# Designing a minibinder against a polyketide cyclase/dehydrase

The target was a polyketide cyclase/dehydrase from Actinomycetes.

Target sequence: MPYSYTVTAHSLAPPEAVFSLLVRPSTWPLWSPIDAAETEGGGDPGERQGVGDTRVFRTGRSVSRERVVELVADRLFGYENLGAPFRFYRGTVELAEAPQGGTDLTWSGRFEPKPRFTGRFWQWYLTRFMQRMADGLAAYAAAEERRAGAG

Starting binder sequence: DDEEEQEELIRLIERLLAATSDPEAREILEDMLEQARQATSEEDIEALRFAAGFMKGFIRRER

The predicted pose of the binder on its target:
Amino acid sequence: MPYSYTVTAHSLAPPEAVFSLLVRPSTWPLWSPIDAAETEGGGDPGERQGVGDTRVFRTGRSVSRERVVELVADRLFGYENLGAPFRFYRGTVELAEAPQGGTDLTWSGRFEPKPRFTGRFWQWYLTRFMQRMADGLAAYAAAEERRAGAG
Amino acid sequence: DDEEEQEELIRLIERLLAATSDPEAREILEDMLEQARQATSEEDIEALRFAAGFMKGFIRRER
């Protein structure tokens, strides 16, 4: 059985605003612990990515390559991590308009680490790391909506 | 050598156990310590050292 995590957050921003941040790699350093973002193939990381596109994230000395594998406009962003320390890793962000307004975010992942006996550690670590990611995305999206409304 | 690296890893994990009172972190570290004591390959030692390094950074930020 692969390991998994699930975290949730709520944003005052609408789903389309949250989704726009997810598909544009250059935004990720603005709302997460990630330091820098690039696209493979020399594309503009400020442009929206599509299925098949790969982003490269740097945080300190760590480098992560992530390929977009599934998109449902304004509702779902699916990606896979393409390297160590995982045999496989699939992440998904689901967005739903909340009954009270804004967006409910569910960020989940399934993965198998190398070696498998480190899986409990990675599940513990990723749950906490991804909670910070989800919270950061939610807060930044809301703040950006306020700025856009102010003109 | 592998034995020296294994002993260094064990000491690192023991220091991390002494540095945290978080029950979940302690359970994970105890599991890692057991794996480190039983490790017979350089690959397993390296994987545990890598994970311990991440845990170390996390515990320091807890403080």
């Amino acid at each position: 059985m692969p390991y998994s995590y699930t975290v949730t957050a709520h944003s005052l921003a609408p789903p389309e605003a949250v989704f726009s941040l997810l598909v544009r790699p250059s935004t990720w350093p603005l709302w997460s612990p990630i330091d820098a973002a690039e696209t493979e193939g020399g594309g503009d990381p400020g442009e929206r990515q599509g299925v098949g596109d790969t982003r490269v994230f740097r945080t300190g000395r760590s480098v992560s390559r992530e390929r977009v594998v599934e998109l449902v406009a304004d509702r779902l962003f699916g990606y896979e991590n393409l390297g160590a320390p995982f045999r496989f890793y699939r992440g998904t962000v689901e967005l739903a308009e909340a009954p009270q307004g804004g967006t409910d975010l569910t960020w989940s992942g399934r993965f198998e680490p190398k070696p498998r006996f480190t899986g409990r550690f990675w599940q513990w670590y990723l749950t906490r790391f991804m909670q910070r990611m989800a919270d950061g995305l939610a807060a930044y999206a809301a703040a950006e909506e306020r700025r856009a409304g102010a003109g | 050598d592998d034995e020296e690296e294994q002993e260094e890893l064990i000491r690192l994990i023991e220091r991390l156990l002494a540095a945290t009172s978080d029950p979940e972190a302690r359970e994970i570290l105890e599991d890692m310590l057991e794996q480190a004591r039983q490790a017979t390959s350089e690959e397993d030692i390296e994987a545990l050292r890598f994970a311990a390094g991440f845990m170390k950074g996390f515990i320091r930020r807890e403080r």

All structures and binding effects described here came from computation rather than measurement.

## 1. Variant F54A

For binding to the target, F54A was predicted to be inconsequential. Phe54, in binder helix 3, had packed against target Phe121, Trp122 and Tyr125, and alanine lost the Trp122 contact. Nearby, binder Phe50 traded target Pro85 for Phe121, while binder Asp22 gained a salt bridge to Arg128 and Glu24 settled against Trp124. These adjustments may have offset the missing ring. The starting design remained the template, the best design so far, on which each new variant was built.

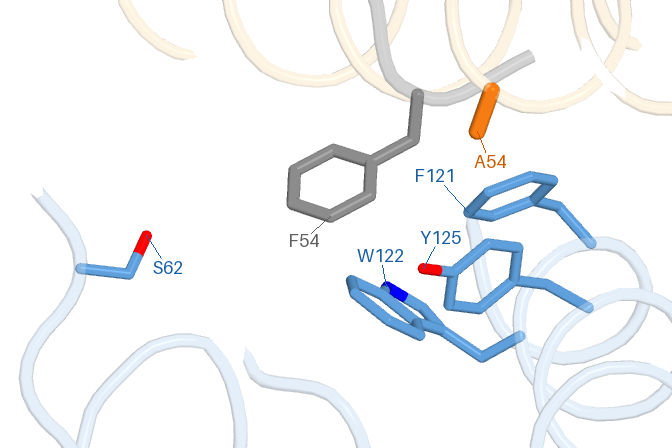
F54A beside target Ser62, Phe121, Trp122 and Tyr125, with the old side chain in gray, the new one in orange and target residues in blue. Only one of the repeated predictions is pictured each time, with dashes for its possible hydrogen bonds; a bond that most other predictions lack is treated as absent in the text.

## 2. Variant F58Y

When the binder took on F58Y, the predicted result was an improvement in binding. Phe58, in helix 3, had lain against target Trp124, Tyr125 and Arg128. Tyrosine kept the Trp124 and Arg128 contacts but not that with Tyr125. A ring with a polar tip may suit a site bordered by arginine, although no new hydrogen bond appeared to explain the gain. Tyr58 entered the template.

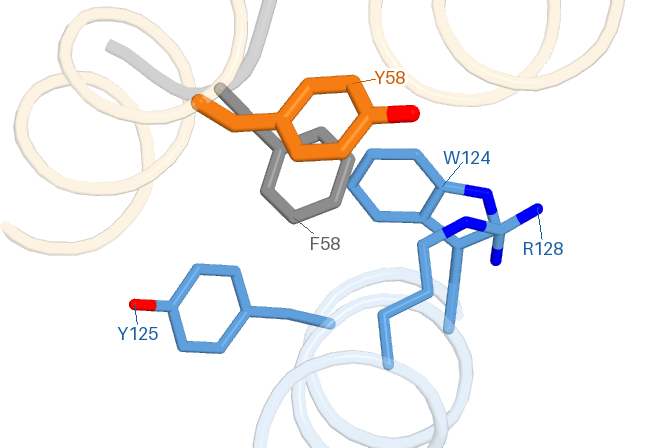
F58Y beside target Trp124, Tyr125 and Arg128.

## 3. Variant D31N/F50P

When D31N/F50P was modeled, the complex was severely destabilized, and no reliable binding arrangement emerged. Binder Asp31, in helix 2, had only grazed target Phe117 and Arg120, whereas binder Phe50 had packed against Pro85 and Trp122. Proline lacks the backbone NH needed for helical hydrogen bonding, so distortion of helix 3 was the likelier cause, though the changes were not tested separately. Both were discarded.

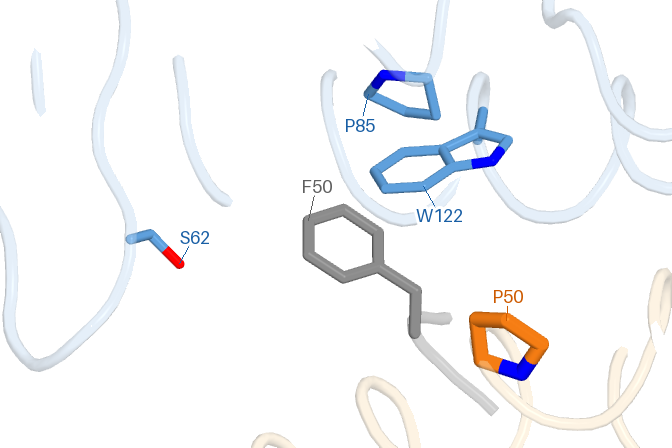
F50P beside target Ser62, Pro85 and Trp122.

## 4. Variant F50Y/F54W

According to the model, F50Y/F54W likely diminished binding. Binder Tyr50 preserved the contacts with target Pro85 and Trp122. Binder Trp54 still met Trp122 and Tyr125, but left Phe121 and reached Ser62 on a target strand. Two enlarged rings, one helical turn apart, may have fitted poorly around Trp122. The template was retained.

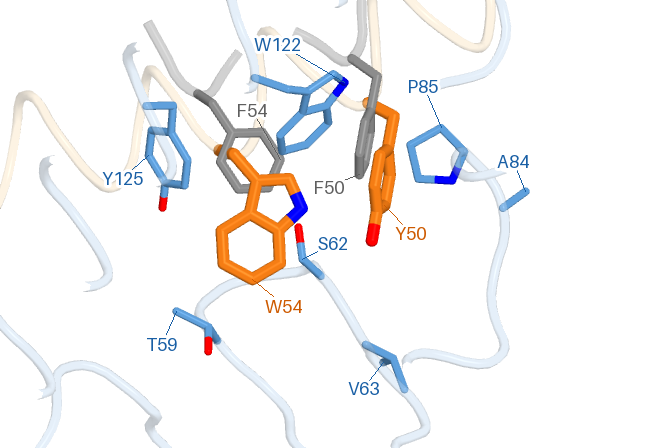
F50Y/F54W with target residues including Ser62, Pro85, Trp122 and Tyr125.

## 5. Variant I28H/F50L

Owing to I28H/F50L, the modeled complex strengthened. In binder helix 2, His28 kept isoleucine's packing against target Phe121 and Trp124 but no longer touched Arg120. Binder Leu50 kept Pro85 and released Trp122. Farther along helix 3, Tyr58 regained target Tyr125, to which binder Arg61 now formed a hydrogen bond. The pair may have let the helix sit more favorably, but neither change could be credited alone. Both were carried forward.

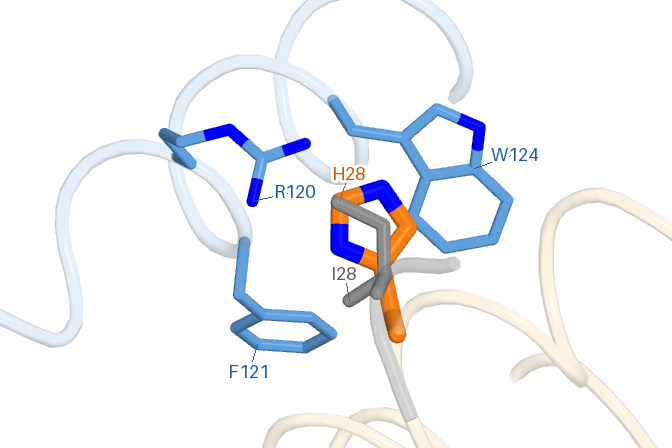
I28H beside target Arg120, Phe121 and Trp124.

## 6. Variant F54Y

F54Y left the binder about equally good in the prediction. Tyrosine maintained the packing against target Phe121, Trp122 and Tyr125 and extended to Ser62, while binder Glu62 gained a salt bridge to target Arg132. The added contacts brought no clear benefit. Together with the alanine result, this suggested that position 54 was fairly permissive. The template kept Phe54.

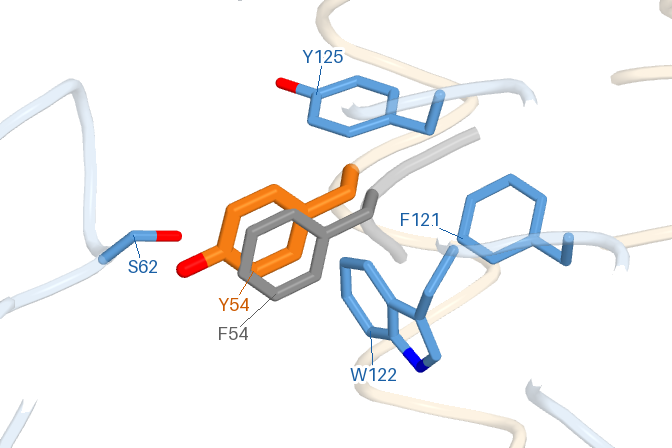
F54Y beside target Ser62, Phe121, Trp122 and Tyr125.

## 7. Variant E24Y/F54Y

For binding to the target, E24Y/F54Y was predicted to be harmful. Glu24, in binder helix 2, had packed against and hydrogen-bonded to target Trp124 while forming a salt bridge with Arg128. Tyrosine preserved only the packing. Binder Tyr54 touched Ser62, Trp122 and Tyr125 but lost Phe121. Because F54Y alone had been neutral on this template, the result pointed to E24Y, probably through its lost polar contacts. Neither change was adopted.

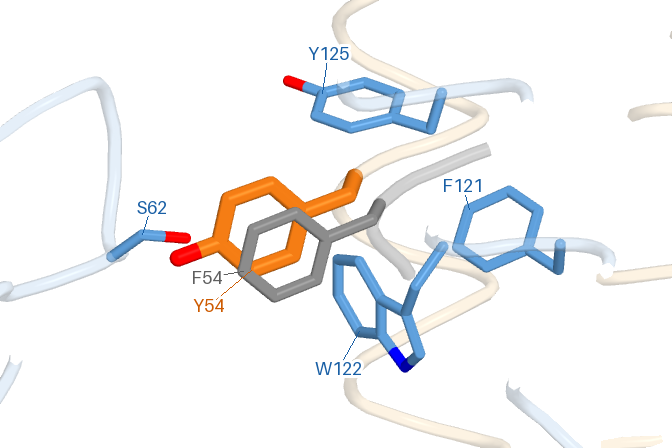
F54Y, within the double variant, beside target Ser62, Phe121, Trp122 and Tyr125.

## 8. Variant L48V/A51S

With L48V/A51S in the binder, the expected result was essentially no change in binding. In helix 3, Val48 still packed against target Phe117 and Ser51 against Phe121. Binder Gln35 also gained a hydrogen bond to the Phe117 backbone. A shorter hydrophobic side chain and a small polar one apparently sufficed to maintain these contacts. The template stayed as it was.

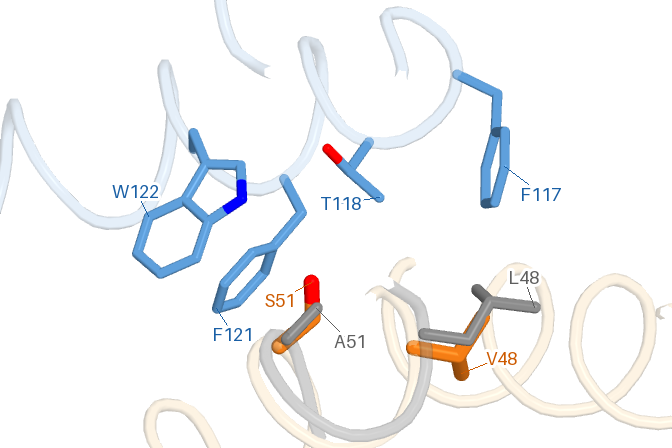
L48V/A51S beside target Phe117, Thr118, Phe121 and Trp122.

## 9. Variant D44Y/Y58I

When D44Y/Y58I was modeled, the complex was strongly destabilized. Binder Tyr44, early in helix 3, added target Pro115 to the Phe117 contact made by aspartate. Binder Ile58 retained Trp124 and Tyr125 but lost Arg128. The salt bridge from binder Glu24 to Arg128 and the hydrogen bond from binder Arg61 to Tyr125 also disappeared. The ring at position 58 may have supported this polar network, although harm from Tyr44 could not be excluded. The pair was rejected.

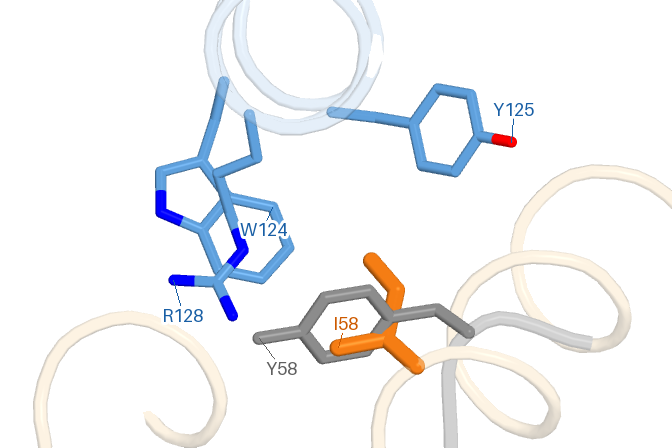
Y58I beside target Trp124, Tyr125 and Arg128.

## 10. Variant E24Q/E62Q

Judging from the model, E24Q/E62Q likely had no effect on binding. Binder Gln24 kept the packing and hydrogen bond with target Trp124, and replaced the salt bridge to Arg128 with a hydrogen bond. Binder position 62 made no persistent target contact before or after. Compared with Tyr24, this suggested that position 24 needed well-placed hydrogen bonding more than negative charge. Both glutamates stayed in the template.

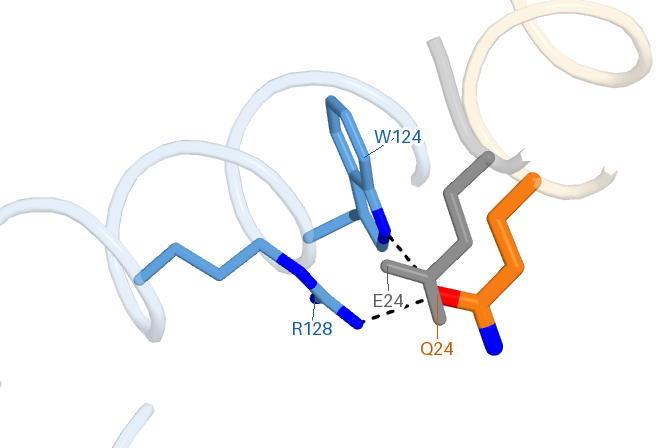
E24Q beside target Trp124 and Arg128.

## 11. Variant H28F/M55K

Owing to H28F/M55K, the modeled complex weakened drastically, and the binder could no longer be placed with confidence. Binder His28 and Met55 had both packed against target Phe121 and Trp124, from helices 2 and 3 respectively. Lysine would have put a charge into this hydrophobic center, a plausible cause, but the larger ring at position 28 might also have crowded it. Neither change was kept.

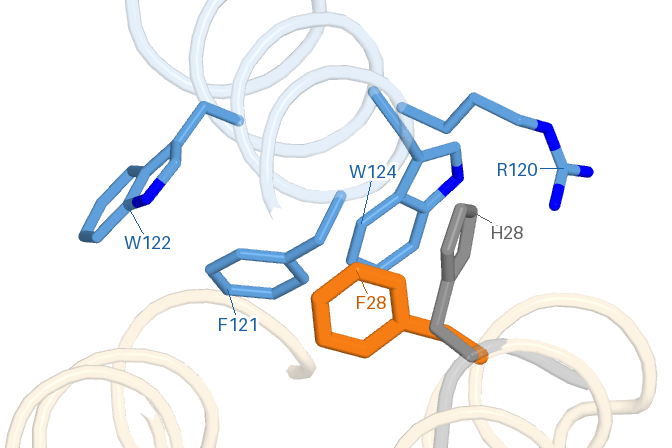
H28F, with the variant overlaid on the earlier design's pose, beside target Arg120, Phe121, Trp122 and Trp124.

## 12. Variant R61K

R61K left the binder with about the same predicted affinity. Near the end of helix 3, lysine lost arginine's hydrogen bond to target Tyr125 and still placed a positive charge close to target Arg132. That hydrogen bond therefore seemed dispensable, and any repulsion presumably persisted. Arg61 was retained.

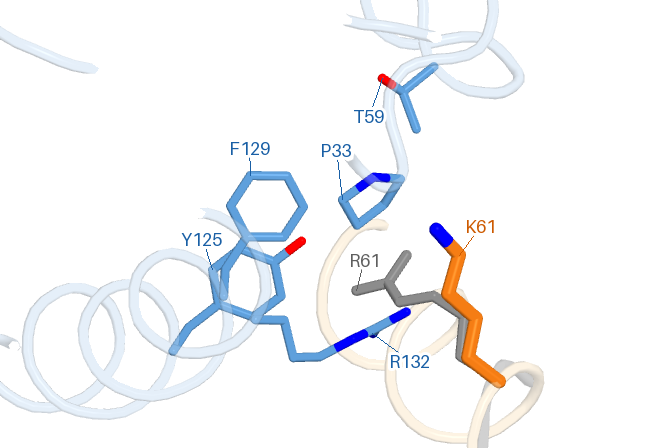
R61K with target residues including Tyr125, Phe129 and Arg132.

## 13. Variant D44E

For binding to the target, D44E was computed to be inconsequential. Glutamate packed against target Phe117 as aspartate had, keeping the same charge on a longer side chain. Binder Leu50 picked up target Ala84 and binder Phe54 reached Ser62, without evident benefit. The template kept Asp44.

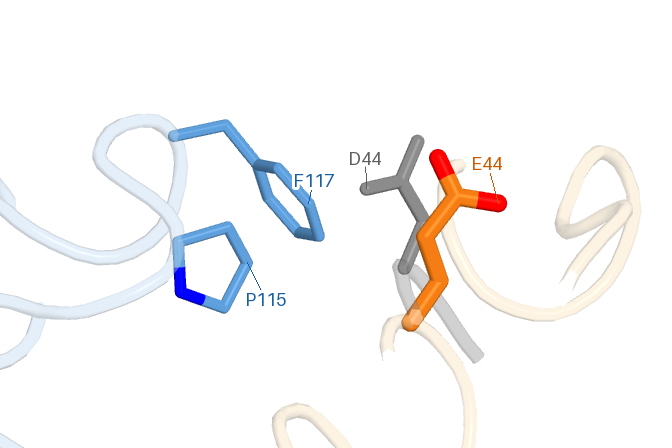
D44E beside target Pro115 and Phe117.

## 14. Variant A47G/L48F

When the binder took on A47G/L48F, the predicted result was weaker binding. Binder Ala47 had rested against Pro115 in a target loop, whereas glycine only brushed Pro115 and Thr118. Binder Phe48 kept Phe117 and added Thr118. Glycine both removed a packing methyl group and tends to loosen helices, which may have outweighed the added contact, though the bulk of Phe48 could also have hurt. The changes were dropped.

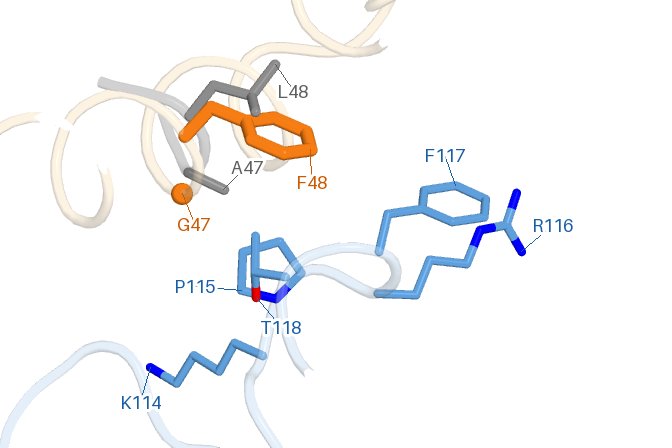
A47G/L48F with target residues including Pro115, Phe117 and Thr118.

## 15. Variant A51M/F54H

When A51M/F54H was modeled, the complex was stabilized. Binder Ala51 had touched only target Phe121, but methionine spread across Thr118, Phe121 and Trp122. Binder His54 kept Trp122 and Tyr125 while giving up Phe121. The long, flexible methionine may have filled space that alanine left empty, with the smaller ring making room for it. Their separate contributions were not resolved, and both entered the template.

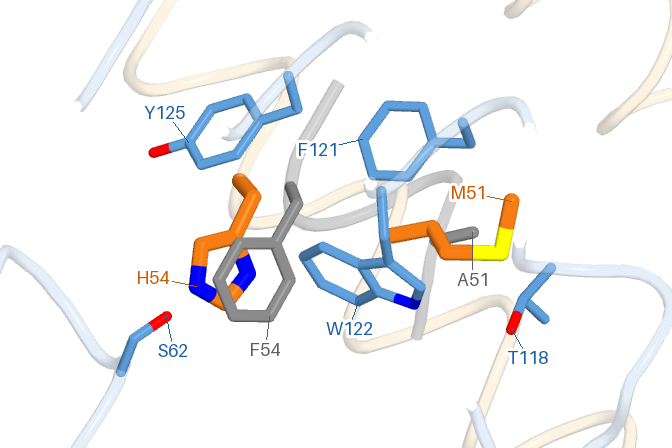
A51M/F54H beside target Ser62, Thr118, Phe121, Trp122 and Tyr125.

## 16. Variant Q35W

By the model's account, Q35W likely made no difference to binding. Tryptophan, in binder helix 2, packed against target Phe117 as glutamine had, but binder Leu48 lost its own contact with that ring. The large indole seemed to exchange one contact for another rather than extend the interface. Gln35 was retained.

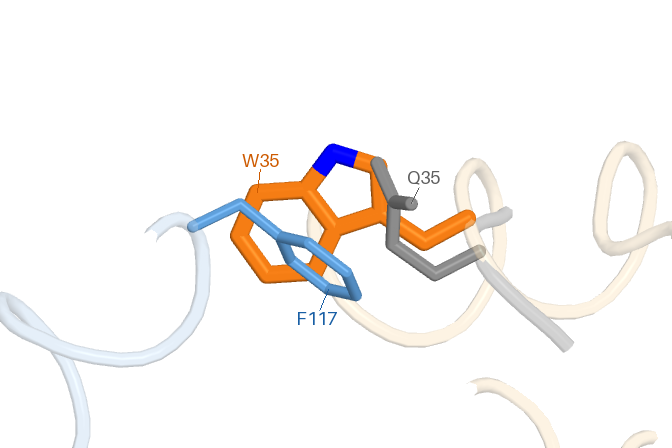
Q35W beside target Phe117.

## The final design

The best design was variant 15, which carried I28H/F50L/A51M/F54H/F58Y relative to the start. It had a confidently modeled interface and was predicted to bind far better than the starting design.

Final binder sequence: DDEEEQEELIRLIERLLAATSDPEAREHLEDMLEQARQATSEEDIEALRLMAGHMKGYIRRER

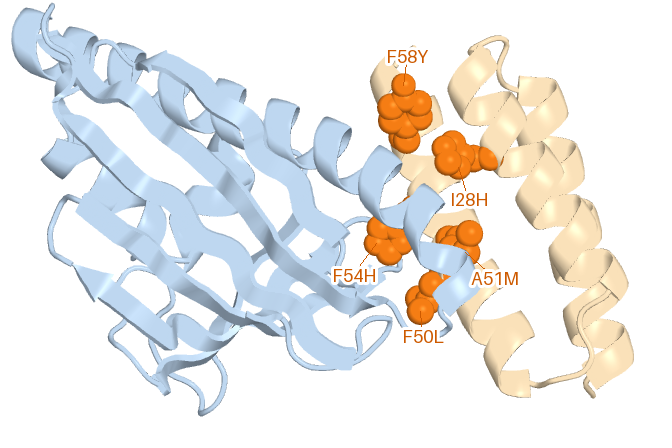
The final complex, with the target in pale blue, the binder in pale orange and side chains that differ from the start as orange spheres.

## What the predictions favored

The interface centered on the target's aromatic helical residues Phe117, Phe121, Trp122, Trp124 and Tyr125. The predictions favored covering them with uncharged, closely fitting side chains: binder Ala25, His28, Met32 and Met55 against Phe121 and Trp124, and Met51 with His54 around Trp122. Position 54 tolerated alanine or tyrosine, so a large ring was not essential there.

Near target Arg128, the preferred arrangement combined tyrosine at binder position 58, the only single change predicted to improve binding, with glutamate or glutamine at 24. Toward the target loops, binder Ala47 met Pro115 and Leu50 met Pro85. Binder positions 35, 44 and 48, around Phe117, accepted some substitutions without gain, as did 61.

The predictions argued against proline or glycine within helix 3, a charge at 55, simultaneous enlargement of the rings at 50 and 54, loss of the ring at 58, and loss of hydrogen bonding at 24. These warnings all came from paired changes and remained inferences. Throughout, how side chains fitted together appeared to matter more than how many target residues they touched.